Interviewer: What is the target, and where is its site?

Designer: It is a Colwelliaceae [ribosomal protein bS18]-alanine N-acetyltransferase, or possibly one domain of it. The site spans a helix, several strands and nearby loops, mixing charged, polar and hydrophobic side chains.

Interviewer: Here is the target sequence: MSKPCLQNFSKSDAETIYAIETASNPFPWSKKTLLSCIGGRYITRQLTVNDVVVGFYVGDLVIDEFTLMEICVHPESQGKGYGQLLLTDFLAMAKQKQVVTCHLEVRSKNIAAQMLYMKNGFIQVHRRTGYYPAAIGYEDAIVMSLSL

And the starting minibinder, 64 residues long: MRELTPREKRIAEAIRSLLAFLREHRGEKGSPPFLRTKPRLFRLLRRFERFYRERWGEEAEEFR

In silico complex, binder last:
Amino acid sequence: MSKPCLQNFSKSDAETIYAIETASNPFPWSKKTLLSCIGGRYITRQLTVNDVVVGFYVGDLVIDEFTLMEICVHPESQGKGYGQLLLTDFLAMAKQKQVVTCHLEVRSKNIAAQMLYMKNGFIQVHRRTGYYPAAIGYEDAIVMSLSL
Amino acid sequence: MRELTPREKRIAEAIRSLLAFLREHRGEKGSPPFLRTKPRLFRLLRRFERFYRERWGEEAEEFR
């Protein structure tokens, strides 16, 4: 029986987390940047199934605002509701930390992720022109927030 | 200028931390963490500035 588990990850997990980042994101973070977002104000959580890490998120907690900086599910593990589990944990952590507002940005063409966020109460509050690099030119970001 | 409350001290430290992050990673300006940190910094600067203006303005009325 698979038992999904959410737990903190640390810099010692960076190789495993970076492998998922590069497998799932066509414009991945550098490893240096990933390492700098572990510890301190960051909340970093991994999802394991049968002790195998299948996804993670990085949250940045600043005062009473909590930003979803990155959320990934390994491509071979997608389509199993793990993105929802990670987001549910992110929101539970926000409530535990008495966060007032959650923030994120998502590619304008990533409709599936936008729908997932809207299903969980996020609303679009802004659009940033040319925010993301793309294979050809740039892609807008949809800025979303959730008031708790 | 009056002494900062504990909350205000945390806000100031957060701003300093976000600025340090941006300075350290300016070689990766196109990276999502860099791009996401800028708006967060400016939201805090606006919140912090408004908070101090509101408090300082009230306090300043006593000294006019």
């Amino acid at each position: 029986m698979s038992k999904p588990c959410l737990q903190n990850f640390s810099k010692s997990d960076a190789e495993t987390i970076y492998a998922i980042e590069t497998a799932s994101n066509p414009f991945p973070w550098s490893k240096k940047t990933l390492l700098s977002c572990i510890g301190g104000r960051y909340i970093t959580r991994q999802l394991t199934v049968n002790d195998v890490v299948v996804g993670f998120y990085v949250g940045d907690l600043v005062i009473d605002e909590f930003t979803l900086m990155e959320i990934c599910v390994h491509p071979e593990s997608q389509g199993k509701g793990y993105g929802q589990l990670l987001l549910t944990d992110f929101l539970a952590m926000a409530k535990q930390k008495q966060v007032v507002t959650c923030h994120l940005e998502v590619r304008s063409k990533n409709i599936a992720a936008q729908m997932l966020y809207m299903k969980n109460g996020f609303i679009q509050v802004h659009r940033r022109t040319g925010y993301y690099p793309a294979a050809i030119g740039y892609e807008d970001a949809i800025v979303m927030s959730l008031s708790l | 200028m009056r002494e900062l409350t504990p909350r205000e001290k945390r806000i100031a430290e957060a701003i300093r931390s976000l600025l340090a992050f941006l300075r350290e990673h300016r070689g990766e300006k196109g990276s999502p963490p860099f791009l996401r940190t800028k708006p967060r910094l400016f939201r805090l600067l606006r919140r912090f500035e408004r908070f101090y203006r509101e408090r300082w303005g009230e306090e300043a009325e006593e000294f006019r």

What do we know about the pair?

Designer: All structures and binding outcomes here are computed, not measured. The starting binder has no reliable placement on the target. Each round changes the best design so far, the parent sequence, and is compared with it.

Interviewer: Could T37I, in binder helix 2, cost the binder some of its grip?

Designer: Yes, the predicted grip loosens. Isoleucine replaces a hydroxyl with hydrophobic bulk, but neither version docks convincingly, so contacts cannot explain the loss.

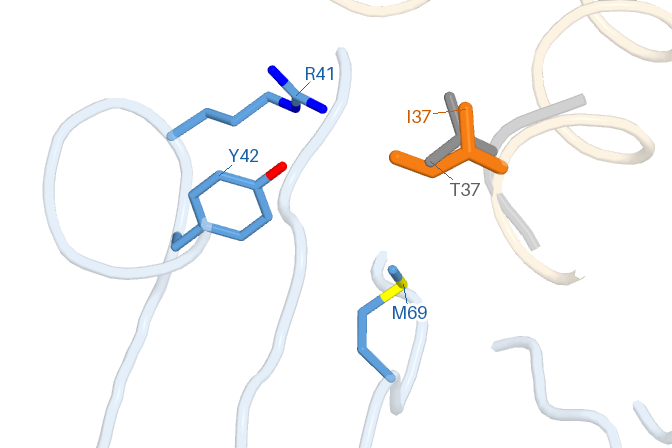
T37I with target R41, Y42 and M69, showing the old side chain in gray, the new in orange and target residues in blue. Only one of the repeated predictions is pictured each time, with dashes for its possible hydrogen bonds; the description keeps to bonds found in a majority of the models.

Interviewer: Can you tell me whether L18E in helix 1, with R40Y and R47Y in helix 2, damages the interface?

Designer: Yes, predicted binding suffers. The binder becomes more negative and still finds no clear position, leaving the cause unknown. The starting design remains the parent sequence.

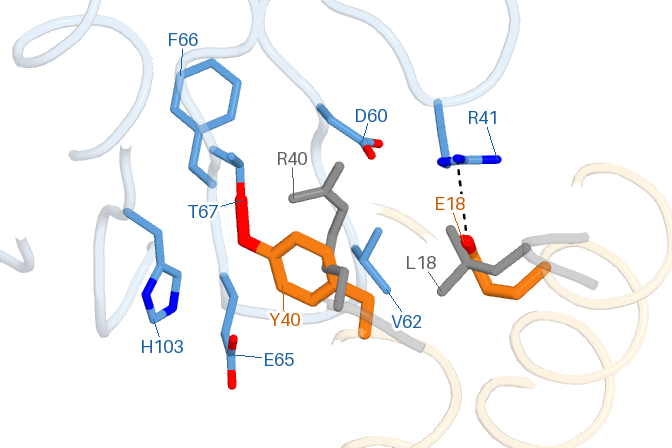
R40Y and L18E with target residues including R41, D60, V62 and E65.

Interviewer: Is the R40I variant a poorer binder than the parent sequence?

Designer: No, it is predicted to be far better. The binder now settles into a defined position, with its I40 against target D60, V62 and T67. A compact, branched hydrophobe probably fits the valine and the threonine's methyl group better than long, charged arginine does. R40I is carried forward.

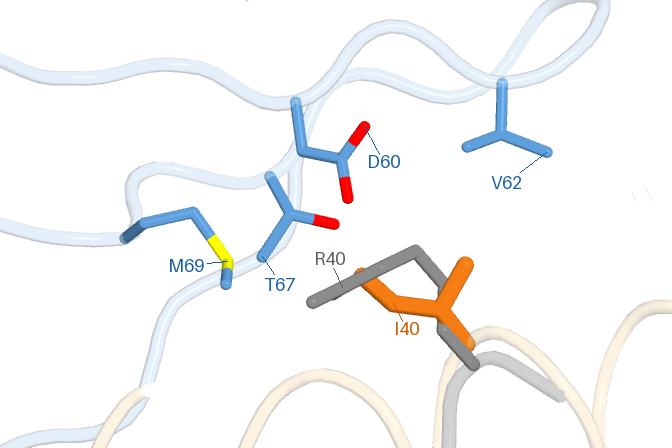
R40I with target D60, V62, T67 and M69.

Interviewer: What's the verdict on L35V, R36Y and R43K, all in helix 2?

Designer: Unfavorable, with much weaker predicted binding and no dependable placement. In the parent sequence, binder L35 rests on target Y131 and hydrogen-bonds to it through the backbone. Binder R36 forms a salt bridge with target E70 and hydrogen bonds with Y131, Y132 and the M69 backbone, while binder R43 pairs with target E65. Tyrosine cannot reproduce R36's charged network, a plausible cause, though these changes cannot be separated.

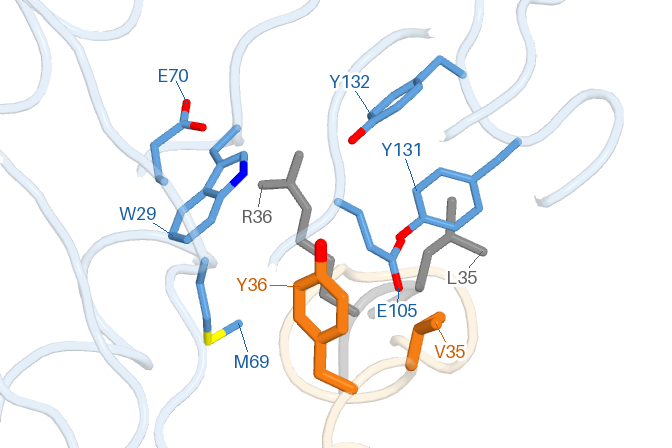
R36Y and L35V with target residues including M69, E70, Y131 and Y132.

Interviewer: Could L18Y, L35P and R43K cost the binder some grip?

Designer: Yes, the modelled grip loosens greatly, and the docking becomes uncertain. Binder L18 ordinarily lies against target R41 and V62, where tyrosine may be too large. Proline removes the backbone NH at binder position 35, and lysine shortens position 43's reach toward target E65. Any of these could contribute.

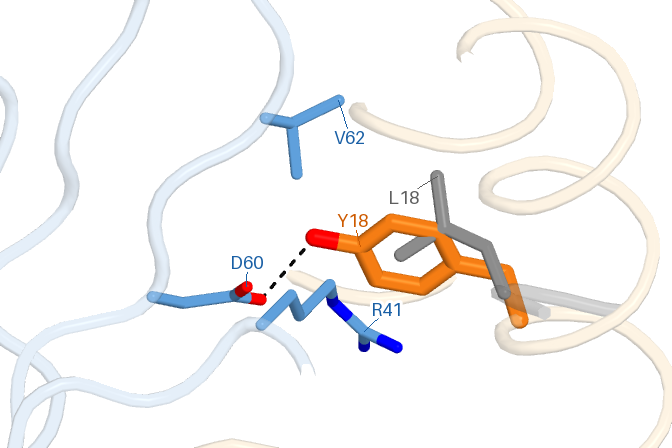
L18Y with target R41, D60 and V62.

Interviewer: Do I11E, L18F and E28Y damage the interface?

Designer: Yes, computed binding suffers badly, and the binder has no settled position. In the parent sequence, I11 in helix 1 touches target I63, and the binder's loop residue E28 hydrogen-bonds to target S30 and T33. Charging a hydrophobic contact, enlarging L18 and removing a hydrogen-bonding carboxylate are all possible causes.

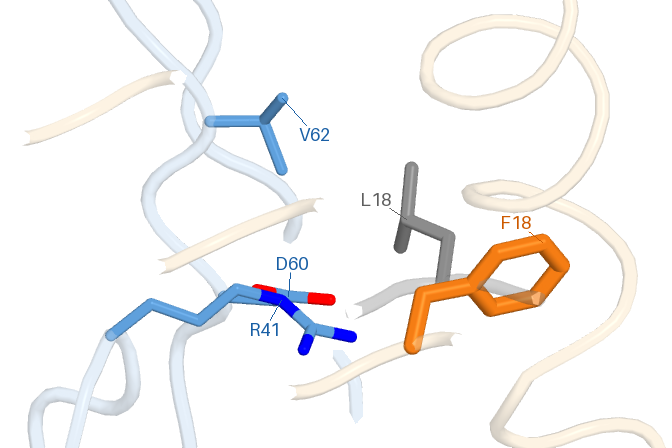
L18F with target R41, D60 and V62.

Interviewer: Is the R43L variant a poorer binder than the parent sequence?

Designer: Yes, it is predicted to be poorer. Binder R43 forms a salt bridge with target E65 and leans on H103, whereas leucine only lies against E65, so the missing charge probably matters. Elsewhere, binder R36 gains a hydrogen bond to the target's L68 backbone, but binder S17, H25 and I40 lose contacts with target R41, T33 and D60, respectively.

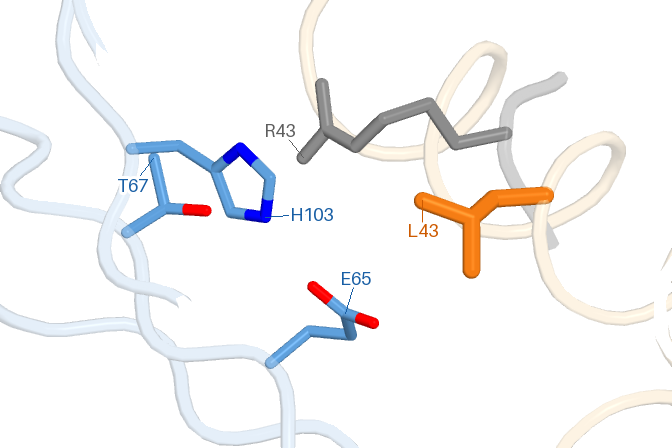
R43L with target E65, T67 and H103.

Interviewer: What's the verdict on L18A?

Designer: Unfavorable: predicted binding is far weaker. Alanine gives up leucine's packing against target R41 and V62 and makes no lasting contact itself, presumably being too short to pack and lacking a polar group. A new contact between binder L44 and target V62 does not compensate.

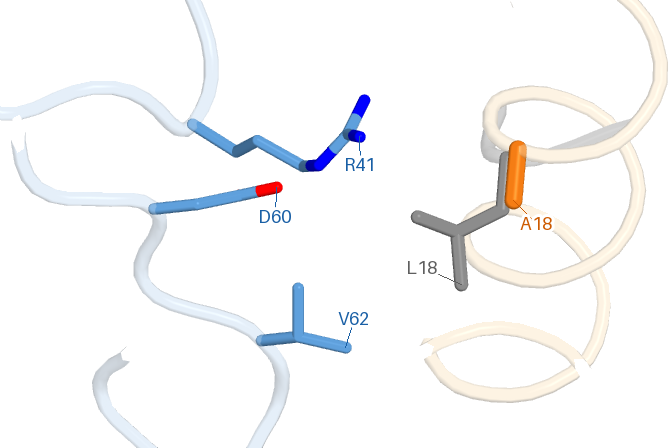
L18A with target R41, D60 and V62.

Interviewer: Could L18S, with P32A and P39T in helix 2, cost the binder some grip?

Designer: No, the predicted grip tightens greatly. Binder S18 trades leucine's packing for a hydrogen bond to target R41. Binder T39 hydrogen-bonds to target Y131, replacing proline's contact with target R128. At binder position 32, proline rests on target W29, while alanine only grazes W29 and Y132. Binder A14, F21 and E24 also gain contacts with target R41, S36 and K32, respectively.

Serine's hydroxyl may supply what alanine lacks at position 18, and removing prolines may relax helix 2, but no single change can take the credit. All three join R40I in the parent sequence.

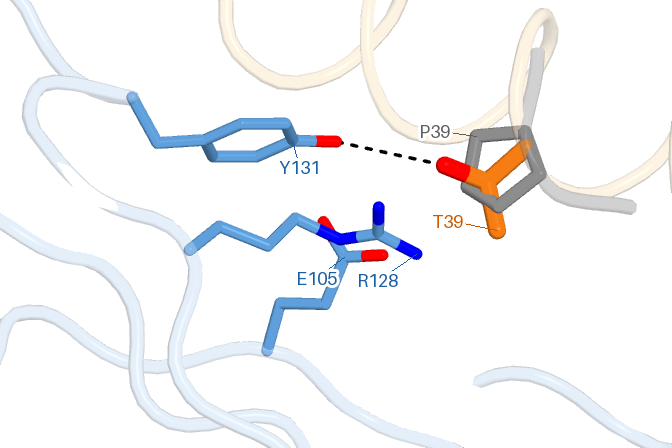
P39T with target E105, R128 and Y131.

Interviewer: Can you tell me whether L45Q, in helix 2, damages the interface?

Designer: No, binding is expected to hold at about the same level. Neither residue keeps a contact with the target, which may explain the tolerance. The parent sequence retains leucine.

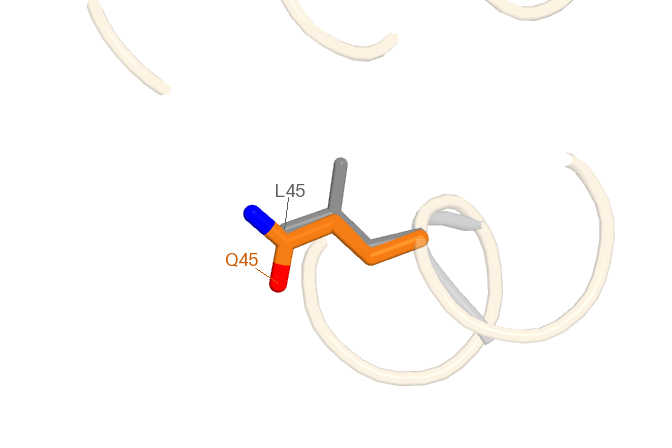
L45Q, with no target residue near enough to draw.

Interviewer: Is the F34Y variant a poorer binder?

Designer: No, it is roughly equivalent in the predictions. This helix 2 position does not consistently touch the target with or without the added hydroxyl. The change is not kept.

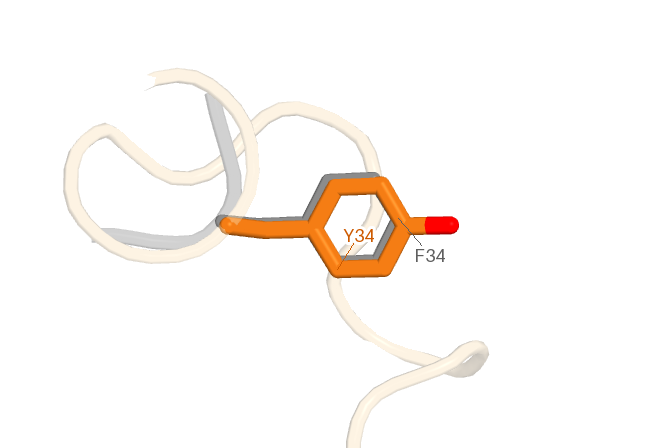
F34Y, with no target residue close enough to show.

Interviewer: What's the verdict on E49R, in helix 3?

Designer: Neutral. Predicted binding is essentially unchanged. Neither side chain has a regular partner on the target, so even reversing the charge seems to matter little. Glutamate stays.

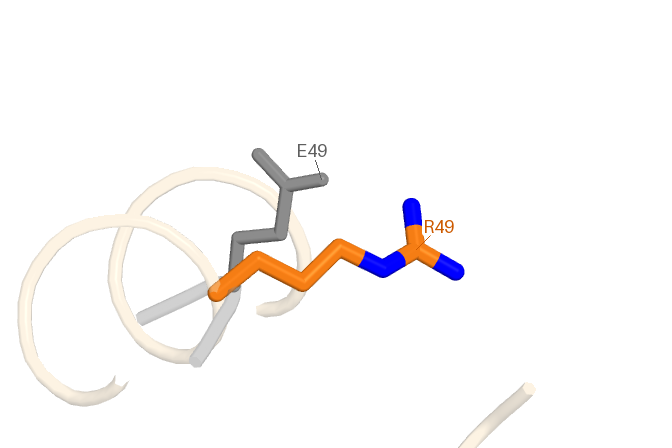
E49R, with no target residue within drawing range.

Interviewer: Could F21Q in helix 1, with R36Q and T39E, cost the binder some grip?

Designer: Yes, the computed grip loosens sharply. Binder F21's packing against target S36 and C37 gives way to hydrogen bonds with S36 and Y42. Binder Q36 still touches target M69 and bonds to the L68 backbone, but loses arginine's hydrogen bonds to target M69, E105 and Y132. Binder E39 exchanges the bond to target Y131 for a salt bridge with R128, and binder F48 now meets target I63. The new contacts apparently cannot replace the old, though the costliest change is unknown.

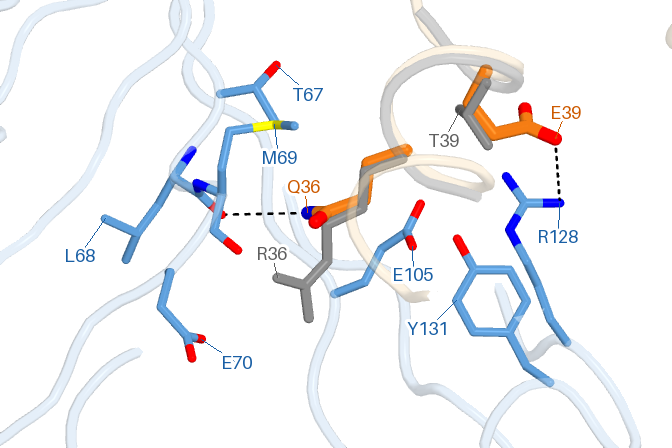
R36Q and T39E with target residues including L68, M69, E105, R128 and Y131.

Interviewer: Do I40N, R43S and R47M damage the interface?

Designer: Yes, predicted binding suffers severely. Binder N40 loses target V62 and only brushes D60 and T67. Binder S43 no longer holds target E65 or H103. Binder M47 skims target E65, where arginine forms salt bridges with D64 and E65. Losing hydrophobic fit and charge pairing together probably explains the drop.

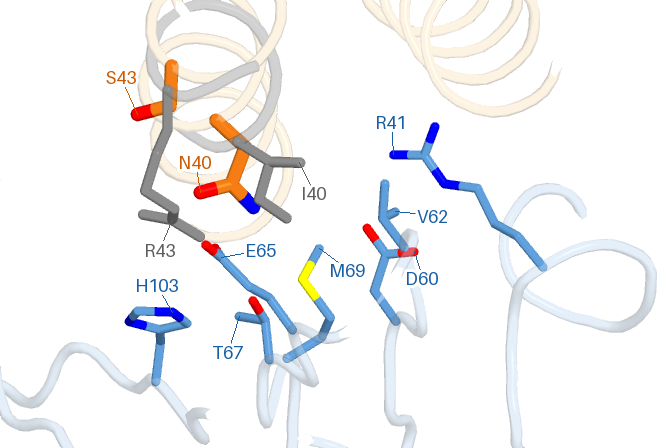
I40N and R43S with target residues including D60, V62, E65, T67 and H103.

Interviewer: Is the variant with F21Y, P33Q and R36E poorer than the parent sequence?

Designer: Yes, it is modelled as far poorer. Binder Y21 keeps target S36 but loses C37, and binder H25 lets go of target T33. Binder Q33, in helix 2, lies against target W29 and T33 as proline does. Binder E36 still touches target M69, but loses arginine's hydrogen bonds and puts a negative charge beside target E105. Repulsion is a likely contributor, though this round does not isolate it.

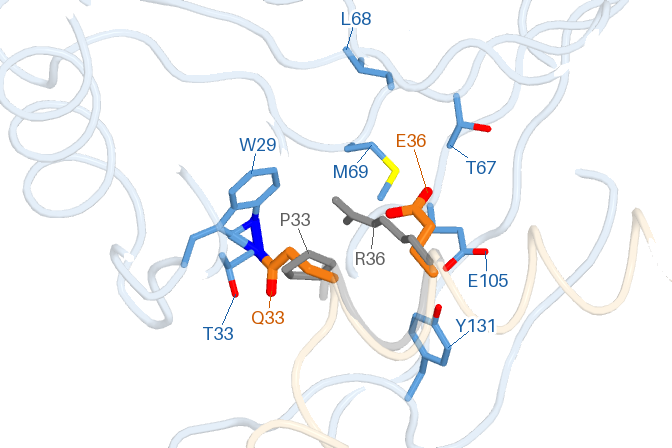
R36E and P33Q with target residues including W29, T33, M69 and E105.

Interviewer: What's the verdict on F21W, I40W and L44V?

Designer: Unfavorable, with far weaker predicted binding. Binder W21 touches target S36 and Y42 rather than S36 and C37. Binder W40 retains only target V62, which the shorter V44 in binder helix 2 no longer holds. Binder A14 and E24 also lose contacts with target R41 and K32, respectively. The interface may need the right side-chain sizes as much as hydrophobicity.

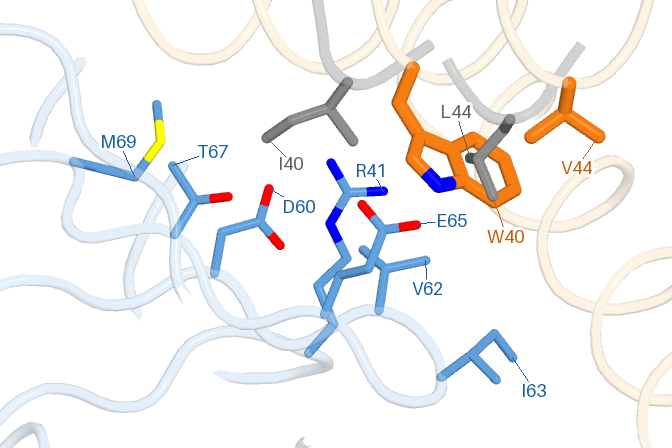
I40W and L44V with target residues including D60, V62, I63 and T67.

Interviewer: Which design comes out best overall?

Designer: The one carrying L18S, P32A, P39T and R40I, which has a confidently modelled interface and is predicted to bind far better than the start: MRELTPREKRIAEAIRSSLAFLREHRGEKGSAPFLRTKTILFRLLRRFERFYRERWGEEAEEFR

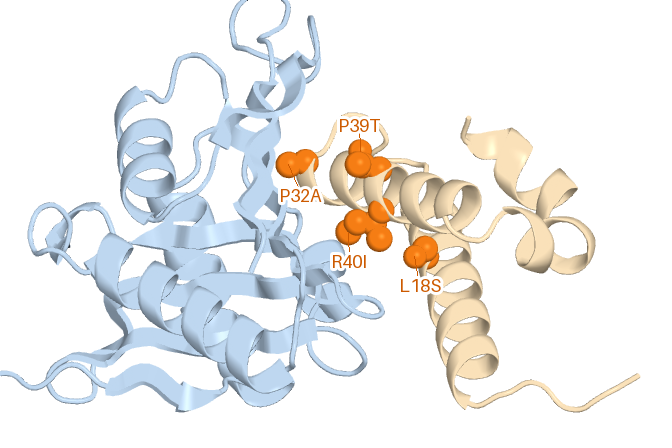
The final complex, with the target pale blue, the binder pale orange and side chains that differ from the start as orange spheres.

Interviewer: What does this target want from a binder?

Designer: The predictions favor a compact hydrophobe at binder position 40, against target D60, V62 and T67, and arginine at binder 43, facing target E65. Single changes support both. Binder 18 seems to need a side chain that engages target R41, as serine does in the best design.

Grouped changes and contacts suggest the rest. Binder helix 2 favors R36 near target M69, E105 and Y132, R47 near target D64 and E65, L35 and T39 at target Y131, and L44 on target V62. Binder F21, E24, H25, E28 and P33 cover the target stretch from W29 to C37 with packing and polar contacts.

The predictions argue against alanine at binder 18 and leucine at 43 and, less directly, against aromatics at 18 or 40 and losing the positive charge at 36 or 47. Binder positions 34, 45 and 49 tolerate the changes tried, but offer no predicted gain.